# Antibody Fv variants against TusB

The target is the sulfurtransferase complex subunit TusB from Idiomarina.

Target sequence: MSKNYAVIQLSAELECARSALDLVLSLASLDQSVQLIMLDNAWMSLQSELHKRYGLLELLDVDPVLIASASEPALEDGDIEFQWIAKRDVNALLADYAEVITCN

Starting Fv, numbered sequentially along each chain: VH: EVQLVESGAEVKKPGSSVKVSCKASGYTFTSYIIHWVRQAPGQGLEWMGGITIALNMPYYAQKFQGRVTITADESTSTAYMELSSLRSEDTAVYYCARIDYDDQDGFDVWGQGTTVTVSS VL: QSALTQPASVSGSLGQSVTISCTGTSSGIGKYDIDSWYQQHPGKAPNLMIYENKRASGVSNRFSGSKSGNTASLTISGLQAEDEADYYCSSRGGFEFAVFGGGTKLTVL

A model of the two together, with the target as the first chain:
């Protein structure tokens, strides 16, 4: 397994994005390996009012956010590193985690 | 009114520890991060670490990892910084400062500073 | 530690303008994006003046910030005696929440 936890963010809505990020930060602070995965247009929260909060992931040495969408997003490189995978490959990736938590 | 009030000055011997408190008032404590910044005599500002109050999640500058412990008590709206194994170069003014957890728009409120003198 | 370079001192006459510069290293991972300025009078805590080129609450419109490339500037117009202080630029950098420049002492003549 590459990590213990995968946290899946389904939308860019503020409450969804906040819940997913705070869960990831909490797990990382407890020394758990965790991946934040943003499905489809969820990645737009990286440009929201929460954008600076994502910088805390780097402080905790959490791997870059993984964007899972049909095609690579048109996201300009900013303060936050990210990686992309095709959405069709997500289910195979998720089989490698001990726990998968979905945030709506 | 928004305030951060720190504990009083300390004189310490090398090898000992110091614990500085930072009591917050006038705002929602859990909406902010409390940071610690020190300043040696005649020197600039040096970031030491901080704590996200809502998550009880401390983080530390690499230079201080292993010597500094940052905690908070929500019930008293107070943050603490403890620095151990003190040396003379730890002589400094220690400030607490807050930053908004969401926006992180700079350190908008600072404590008055706590002078810690380390001498034999 | 600090990759933010400020001049050690600047001076200006009452009523004139002065500009304090802050230059970060740019290259590779962990680029420094200078985002804030702090004023510190002797014996006092730092005070936030500018964040992302906007004045902090209560700060006189004589203070303004600007940035071009990896250099940020703090401009103080209509210099007054109380502007005499140390000024620090700041950025987030790499694994540090805050990196401060070495500071600039402003003398008002």
């Amino acid at each position: 397994m590459s990590k213990n936890y995968a946290v899946i963010q389904l939308s860019a809505e503020l409450e969804c994005a906040r819940s997913a990020l705070d869960l990831v930060l909490s797990l990382a602070s407890l020394d758990q390996s965790v991946q934040l995965i943003m499905l489809d247009n969820a990645w737009m929260s990286l440009q929201s009012e929460l954008h600076k909060r994502y910088g805390l992931l780097e402080l905790l040495d959490v791997d870059p956010v993984l964007i899972a969408s049909a095609s690579e997003p048109a996201l300009e490189d900013g303060d936050i590193e990210f990686q992309w995978i095709a959405k069709r490959d997500v289910n195979a990736l998720l089989a490698d985690y001990a726990e998968v938590i979905t945030c709506n | 009114e928004v305030q951060l009030v720190e504990s009083g000055a300390e004189v310490k011997k090398p090898g000992s520890s110091v614990k500085v408190s930072c009591k917050a008032s006038g705002y929602t404590f859990t909406s902010y991060i409390i940071h610690w910044v020190r300043q040696a005599p005649g020197q600039g500002l040096e970031w030491m670490g901080g704590i996200t109050i809502a998550l009880n999640m401390p983080y530390y500058a690499q230079k201080f990892q292993g010597r500094v412990t940052i905690t908070a008590d929500e019930s008293t709206s107070t943050a603490y910084m403890e620095l151990s194994s003190l040396r003379s170069e730890d002589t400094a003014v220690y400030y607490c400062a807050r930053i908004d957890y969401d926006d992180q728009d700079g350190f908008d409120v600072w404590g008055q500073g706590t002078t810690v003198t380390v001498s034999s | 530690q600090s990759a933010l370079t400020q001049p050690a001192s600047v001076s200006g006459s009452l009523g004139q303008s002065v500009t304090i510069s802050c230059t970060g290293t740019s290259s590779g991972i962990g680029k420094y994006d200078i985002d804030s300025w702090y004023q510190q009078h002797p014996g006092k805590a730092p005070n936030l003046m500018i964040y992302e080129n906007k004045r902090a609450s209560g700060v006189s419109n004589r203070f303004s910030g600007s940035k071009s490339g990896n250099t940020a500037s703090l401009t103080i117009s209509g210099l007054q005696a109380e502007d005499e202080a140390d000024y620090y630029c700041s950025s987030r950098g790499g694994f540090e929440f805050a990196v401060f420049g070495g500071g600039t002492k402003l003398t008002v003549l």

All structures and binding outcomes here are computed, not measured.

## Heavy Y101E / light R92Q

The first mutant replaces heavy Y101 in CDR-H3, which hydrogen-bonds to target D22 and lies against R53 and L56, and light R92 in CDR-L3, which grazes target K52, G55 and L56. Owing to these edits, the modelled complex weakens.

No reliable pose emerges. A glutamate near target D22 may be repelled, but the two edits cannot be separated. The starting design remains the incumbent, the best so far.

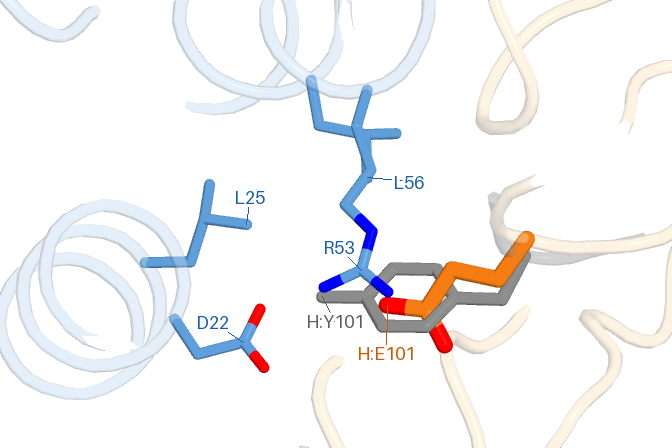
Heavy Y101E overlaid on the incumbent's pose, with the old side chain gray, the new one orange and target D22, L25, R53 and L56 blue. Throughout, dashed lines are the polar contacts of just the one model drawn; the discussion ignores those that don't recur across predictions.

## Heavy Y101Q

The same tyrosine, beside target D22, R53 and L56, becomes a neutral glutamine. This edit is expected to lower affinity for the target.

The pose is again uncertain. Glutamine can donate a hydrogen bond but probably cannot match the ring's reach and flat packing surface. Y101 stays.

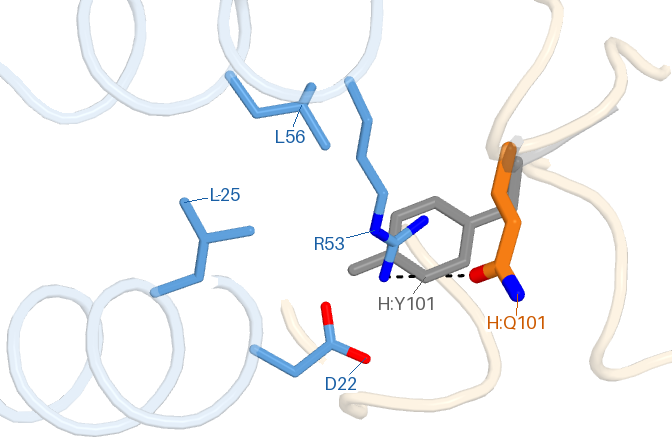
Heavy Y101Q beside target D22, L25, R53 and L56.

## Heavy Q104A

Heavy Q104 in CDR-H3 rests against target K52. Carrying Q104A, the Fv is predicted to be a weaker binder than the incumbent.

The mutant cannot be placed with confidence. A methyl group is likely too short to cover the lysine's hydrocarbon stem, and the edit is dropped.

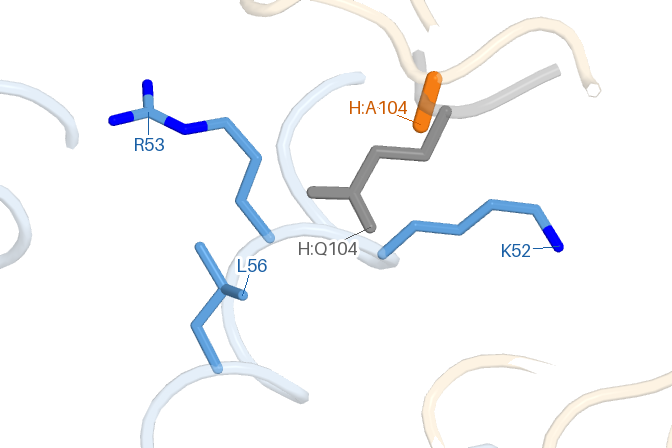
Heavy Q104A near target K52, R53 and L56.

## Heavy D102Q

Heavy D102 in CDR-H3 forms salt bridges with target R18 and R53. Put simply, D102Q is predicted to make the binder stick less tightly.

There is no dependable pose to inspect, but a neutral amide is presumably a poor substitute for a carboxylate between two arginines. D102 stays.

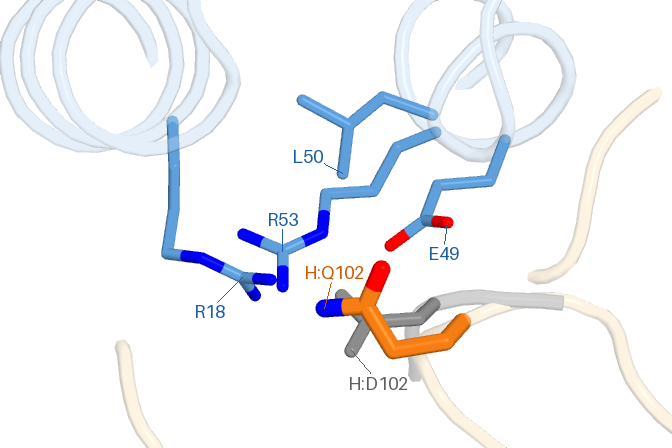
Heavy D102Q overlaid on the incumbent's pose, with target R18, E49, L50 and R53.

## Heavy Y101F/D102T / light E52L

This mutant alters three polar contacts: heavy Y101 with target D22, heavy D102 with target R18 and R53, and light E52, in CDR-L2, with target K52. Edits logged; predicted affinity for the target: worsened.

Its placement is unresolved. Losing a hydroxyl and two salt-bridging acids together probably costs too much, though no single edit can be blamed. The incumbent stands.

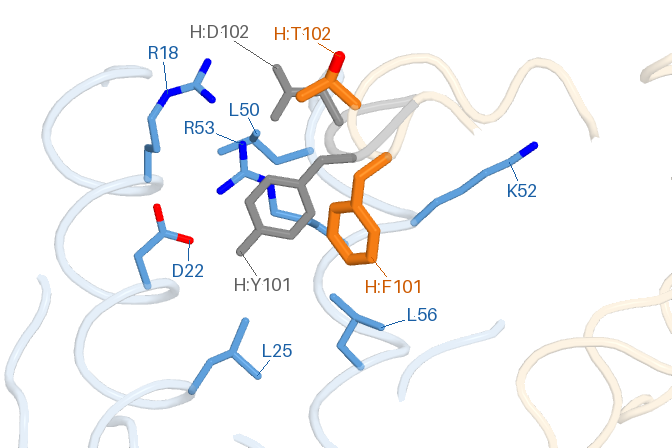
Heavy Y101F/D102T overlaid on the incumbent's pose, among target residues including R18, D22, R53 and L56.

## Heavy L55F / light G94N

Heavy L55 in CDR-H2 sits against target D22 and L25, while light G94 in CDR-L3 just brushes target E58. Owing to the pair of edits, the predicted complex strengthens, and this mutant becomes the incumbent.

F55 keeps both contacts and adds target S26, while N94 still only brushes E58. Elsewhere, heavy M57, Y59 and Y101 gain packing against target A28, L60 and L25, respectively. Broader coverage of the helices may explain the gain, but this mutant cannot show which edit is responsible.

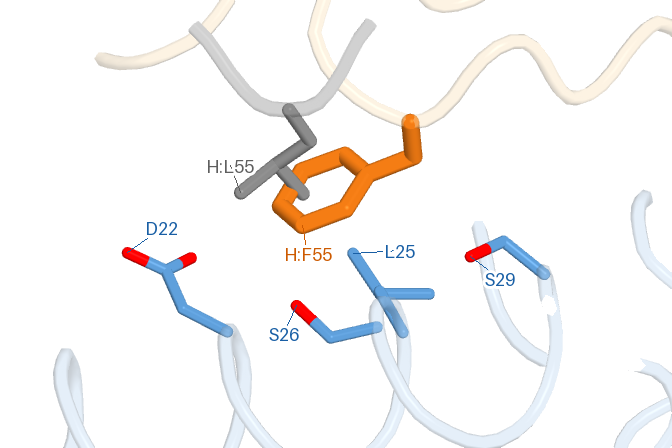
Heavy L55F with target D22, L25, S26 and S29.

## Heavy D103T

Heavy D103 in CDR-H3 has no consistent contact with the target. D103T is expected to raise affinity, and it is carried forward.

T103 only skims target K52, but neighbouring heavy D102 regains the salt bridge to target R18 seen in the starting design. The effect may be indirect, with one fewer charge in an acidic loop helping D102 to settle.

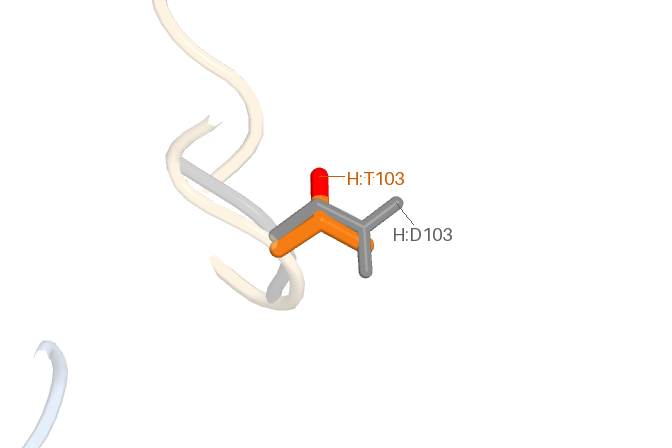
Heavy D103T, with no target residue near enough to draw.

## Heavy M57I

Heavy M57 in CDR-H2 lies against target A28, S29 and L60. Carrying M57I, the Fv is predicted to bind more weakly than the incumbent.

I57 keeps S29 and L60 but loses A28, while light K31 picks up target I80. In these surroundings, the shorter, branched side chain may fill the patch less well. The incumbent is unchanged.

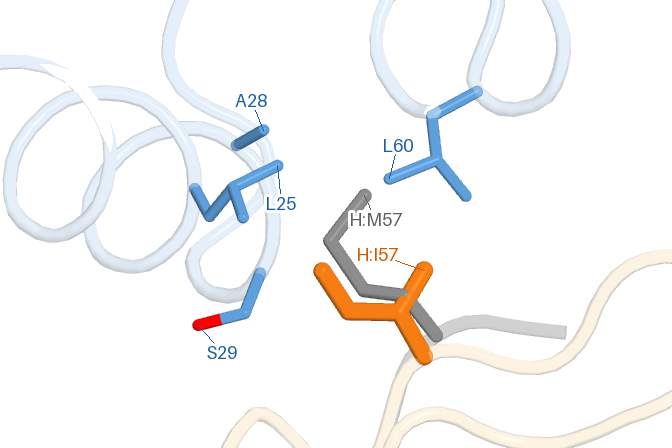
Heavy M57I facing target L25, A28, S29 and L60.

## Light N94G

Light N94, in only marginal contact with target E58, returns to glycine. Put simply, the modelled binder sticks far less tightly.

G94 makes no lasting contact, and neighbouring light F95 loses its backbone hydrogen bond to E58. Asparagine plausibly holds CDR-L3 in a shape that flexible glycine does not maintain. N94 stays, and it now looks like a contributor to the earlier paired gain.

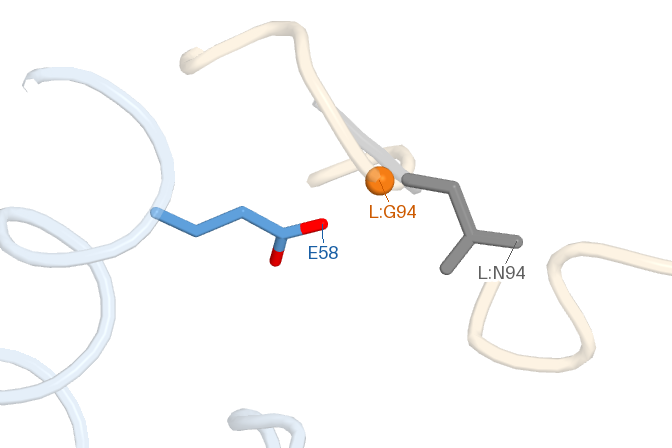
Light N94G near target E58.

## Heavy Y101K

In the incumbent, heavy Y101 hydrogen-bonds to target D22 and nestles among L25, R53 and L56. Y101K logged; predicted affinity for the target: much worsened.

No trustworthy pose results. Although lysine could in principle pair with D22, it lacks the ring and would bring positive charge near R53. Acid, amide and base have all lost ground here, which suggests that the site favors tyrosine's shape. Y101 is retained.

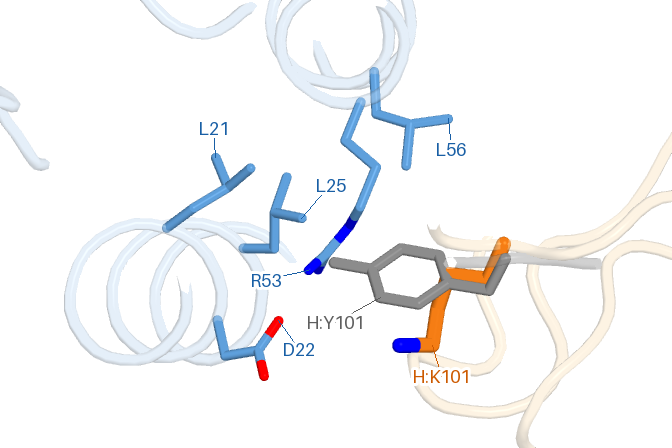
Heavy Y101K among target L21, D22, L25, R53 and L56.

## Heavy T52I/M57I / light F95K

In CDR-H2, heavy T52 grazes target L56, and heavy M57 covers target A28, S29 and L60. In CDR-L3, light F95 leans on target E58 and makes a backbone hydrogen bond to it. Owing to the three edits, the computed complex strengthens, giving a new incumbent.

I52 now packs against L56, and I57 meets L25, S29 and L60. K95 stays against E58 without the hydrogen bond. Heavy Q104 gains a hydrogen bond to the backbone of target K52, while heavy D102 loses its bridge to target R18.

The two isoleucines may suit this leucine-rich surface together, and lysine may suit the acidic region around E58. Since M57I alone was unfavorable, the gain probably depends on one or both of its companions.

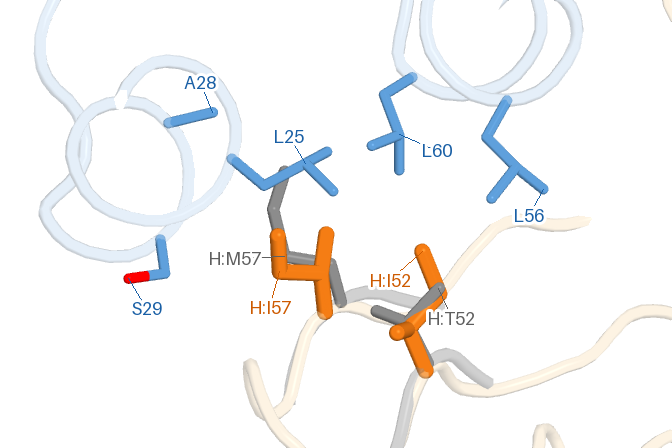
Heavy T52I/M57I with target L25, A28, S29, L56 and L60.

## Heavy Q104L

Heavy Q104 now both lies against target K52 and hydrogen-bonds to its backbone. Q104L is expected to leave affinity about the same, so the incumbent stays.

L104 gives up the hydrogen bond but touches both K52 and R53. Heavy I57 gains target S26 and heavy D102 recovers target R18, while heavy I33, F55 and Y59 lose target L56, L25 and L60, respectively. Taken with Q104A, this suggests that side-chain bulk matters more here than polarity.

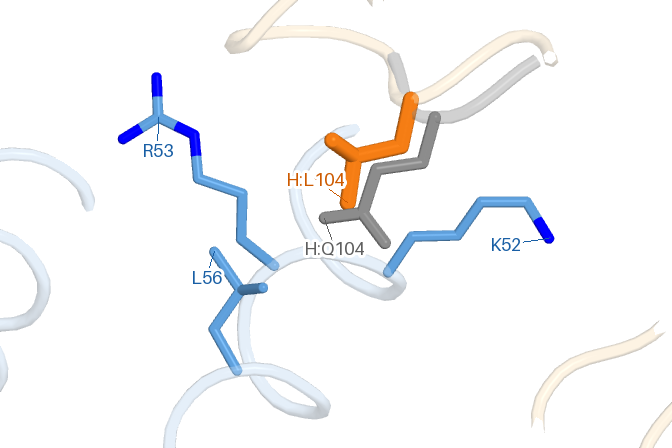
Heavy Q104L beside target K52, R53 and L56.

## Heavy Y59W

Heavy Y59 in CDR-H2 spans target L56, L59 and L60. Carrying Y59W, the Fv is predicted to be a far weaker binder than the incumbent.

W59 retains only L59, and heavy I33 and light F97 both lose target L56. A new salt bridge from light K31 to target E58 does not compensate. The larger indole probably disrupts the fit around the leucines, and Y59 stays.

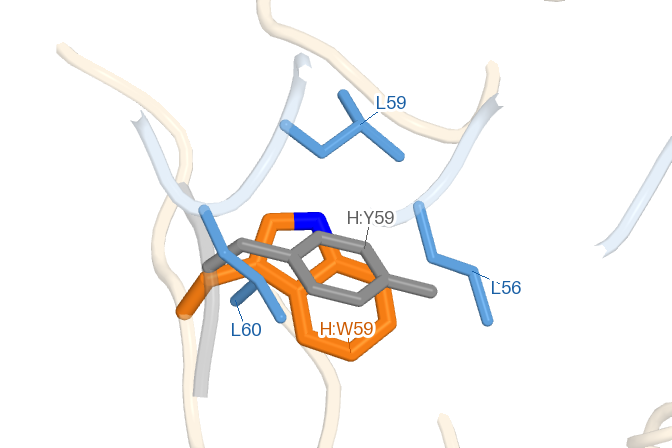
Heavy Y59W with target L56, L59 and L60.

## Heavy F55L

Heavy F55, in contact with target D22, L25 and S26, returns to leucine. Put simply, F55L is predicted to make the binder stick far more tightly, and the mutant becomes the incumbent.

L55 keeps D22 and L25. Heavy D102 regains its bridge to target R18 and meets L50, though it also nears the like-charged E49. Heavy I33 and Y59 lose target L56 and L60, respectively, and heavy Q104 loses its hydrogen bond. The smaller side chain may let the Fv seat differently, but these mixed changes do not explain so large a gain.

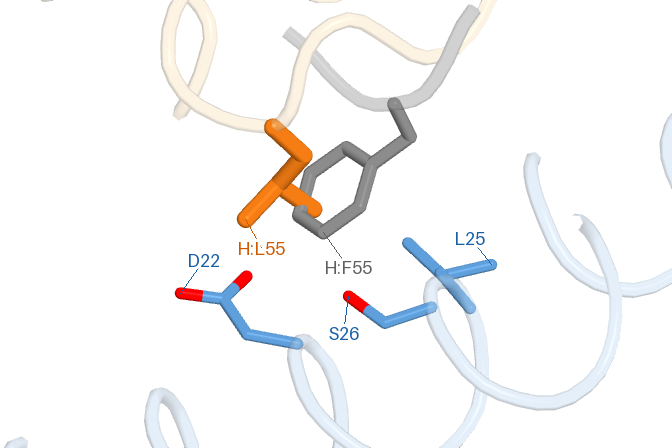
Heavy F55L beside target D22, L25 and S26.

## Light G93S

Light G93 in CDR-L3 makes glancing contact with target E58. G93S logged; predicted affinity for the target: roughly maintained.

S93 finds no stable partner. Light N94 gains packing against E58, while light Y32 loses its hydrogen bond and light K95 its packing to that residue. These shifts may offset one another, and the edit is not kept.

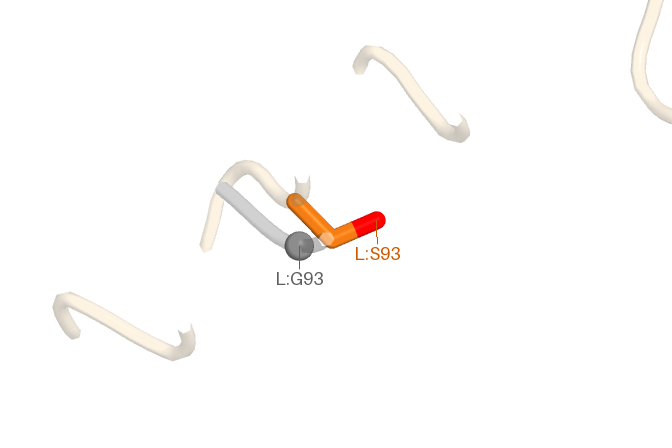
Light G93S, with no target residue close enough to show.

## The final design and what TusB favors

The best design is the F55L mutant, which differs from the start by heavy T52I/M57I/D103T and light G94N/F95K. It is predicted to bind far better than the start, and its interface is modelled with confidence.

Final sequence: VH: EVQLVESGAEVKKPGSSVKVSCKASGYTFTSYIIHWVRQAPGQGLEWMGGIIIALNIPYYAQKFQGRVTITADESTSTAYMELSSLRSEDTAVYYCARIDYDTQDGFDVWGQGTTVTVSS VL: QSALTQPASVSGSLGQSVTISCTGTSSGIGKYDIDSWYQQHPGKAPNLMIYENKRASGVSNRFSGSKSGNTASLTISGLQAEDEADYYCSSRGNKEFAVFGGGTKLTVL

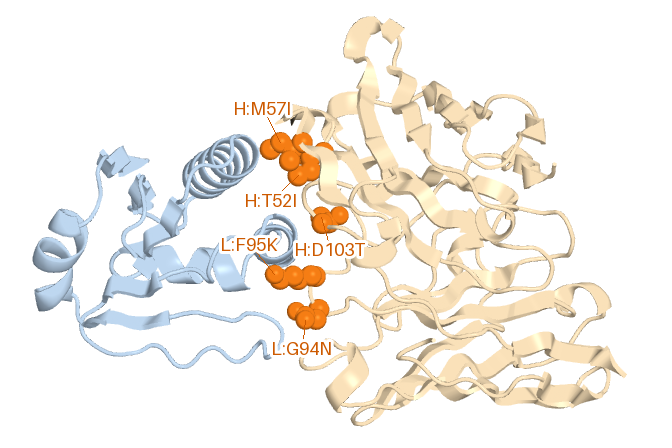
The whole final complex, with the target pale blue, the binder pale orange and side chains that differ from the start as orange spheres.

In CDR-H3, the predictions favor tyrosine at heavy 101, hydrogen-bonded to target D22 and R53 and resting on L56, and aspartate at heavy 102, between target R18 and R53. Threonine is preferred to aspartate at heavy 103. Heavy 104 needs enough side chain, glutamine or leucine, to reach target K52, which also pairs with light E52.

Over target L25, L56, L59 and L60, they favor moderately sized hydrophobic residues: heavy I52 and I57 as a pair, heavy L55 and heavy Y59, with light F97 alongside.

At the target's acidic edge, they favor asparagine at light 94, probably for loop shape. Light K95 pairs with target D61, light K31 with target E81 and light Y32 with target E58, though none of these three is tested alone.

The predictions argue against replacing heavy Y101 with a flexible polar or charged residue, neutralizing heavy D102, trimming heavy 104 to alanine or leaving glycine at light 94. They also disfavor extra bulk in CDR-H2, whether phenylalanine at heavy 55 or tryptophan at heavy 59.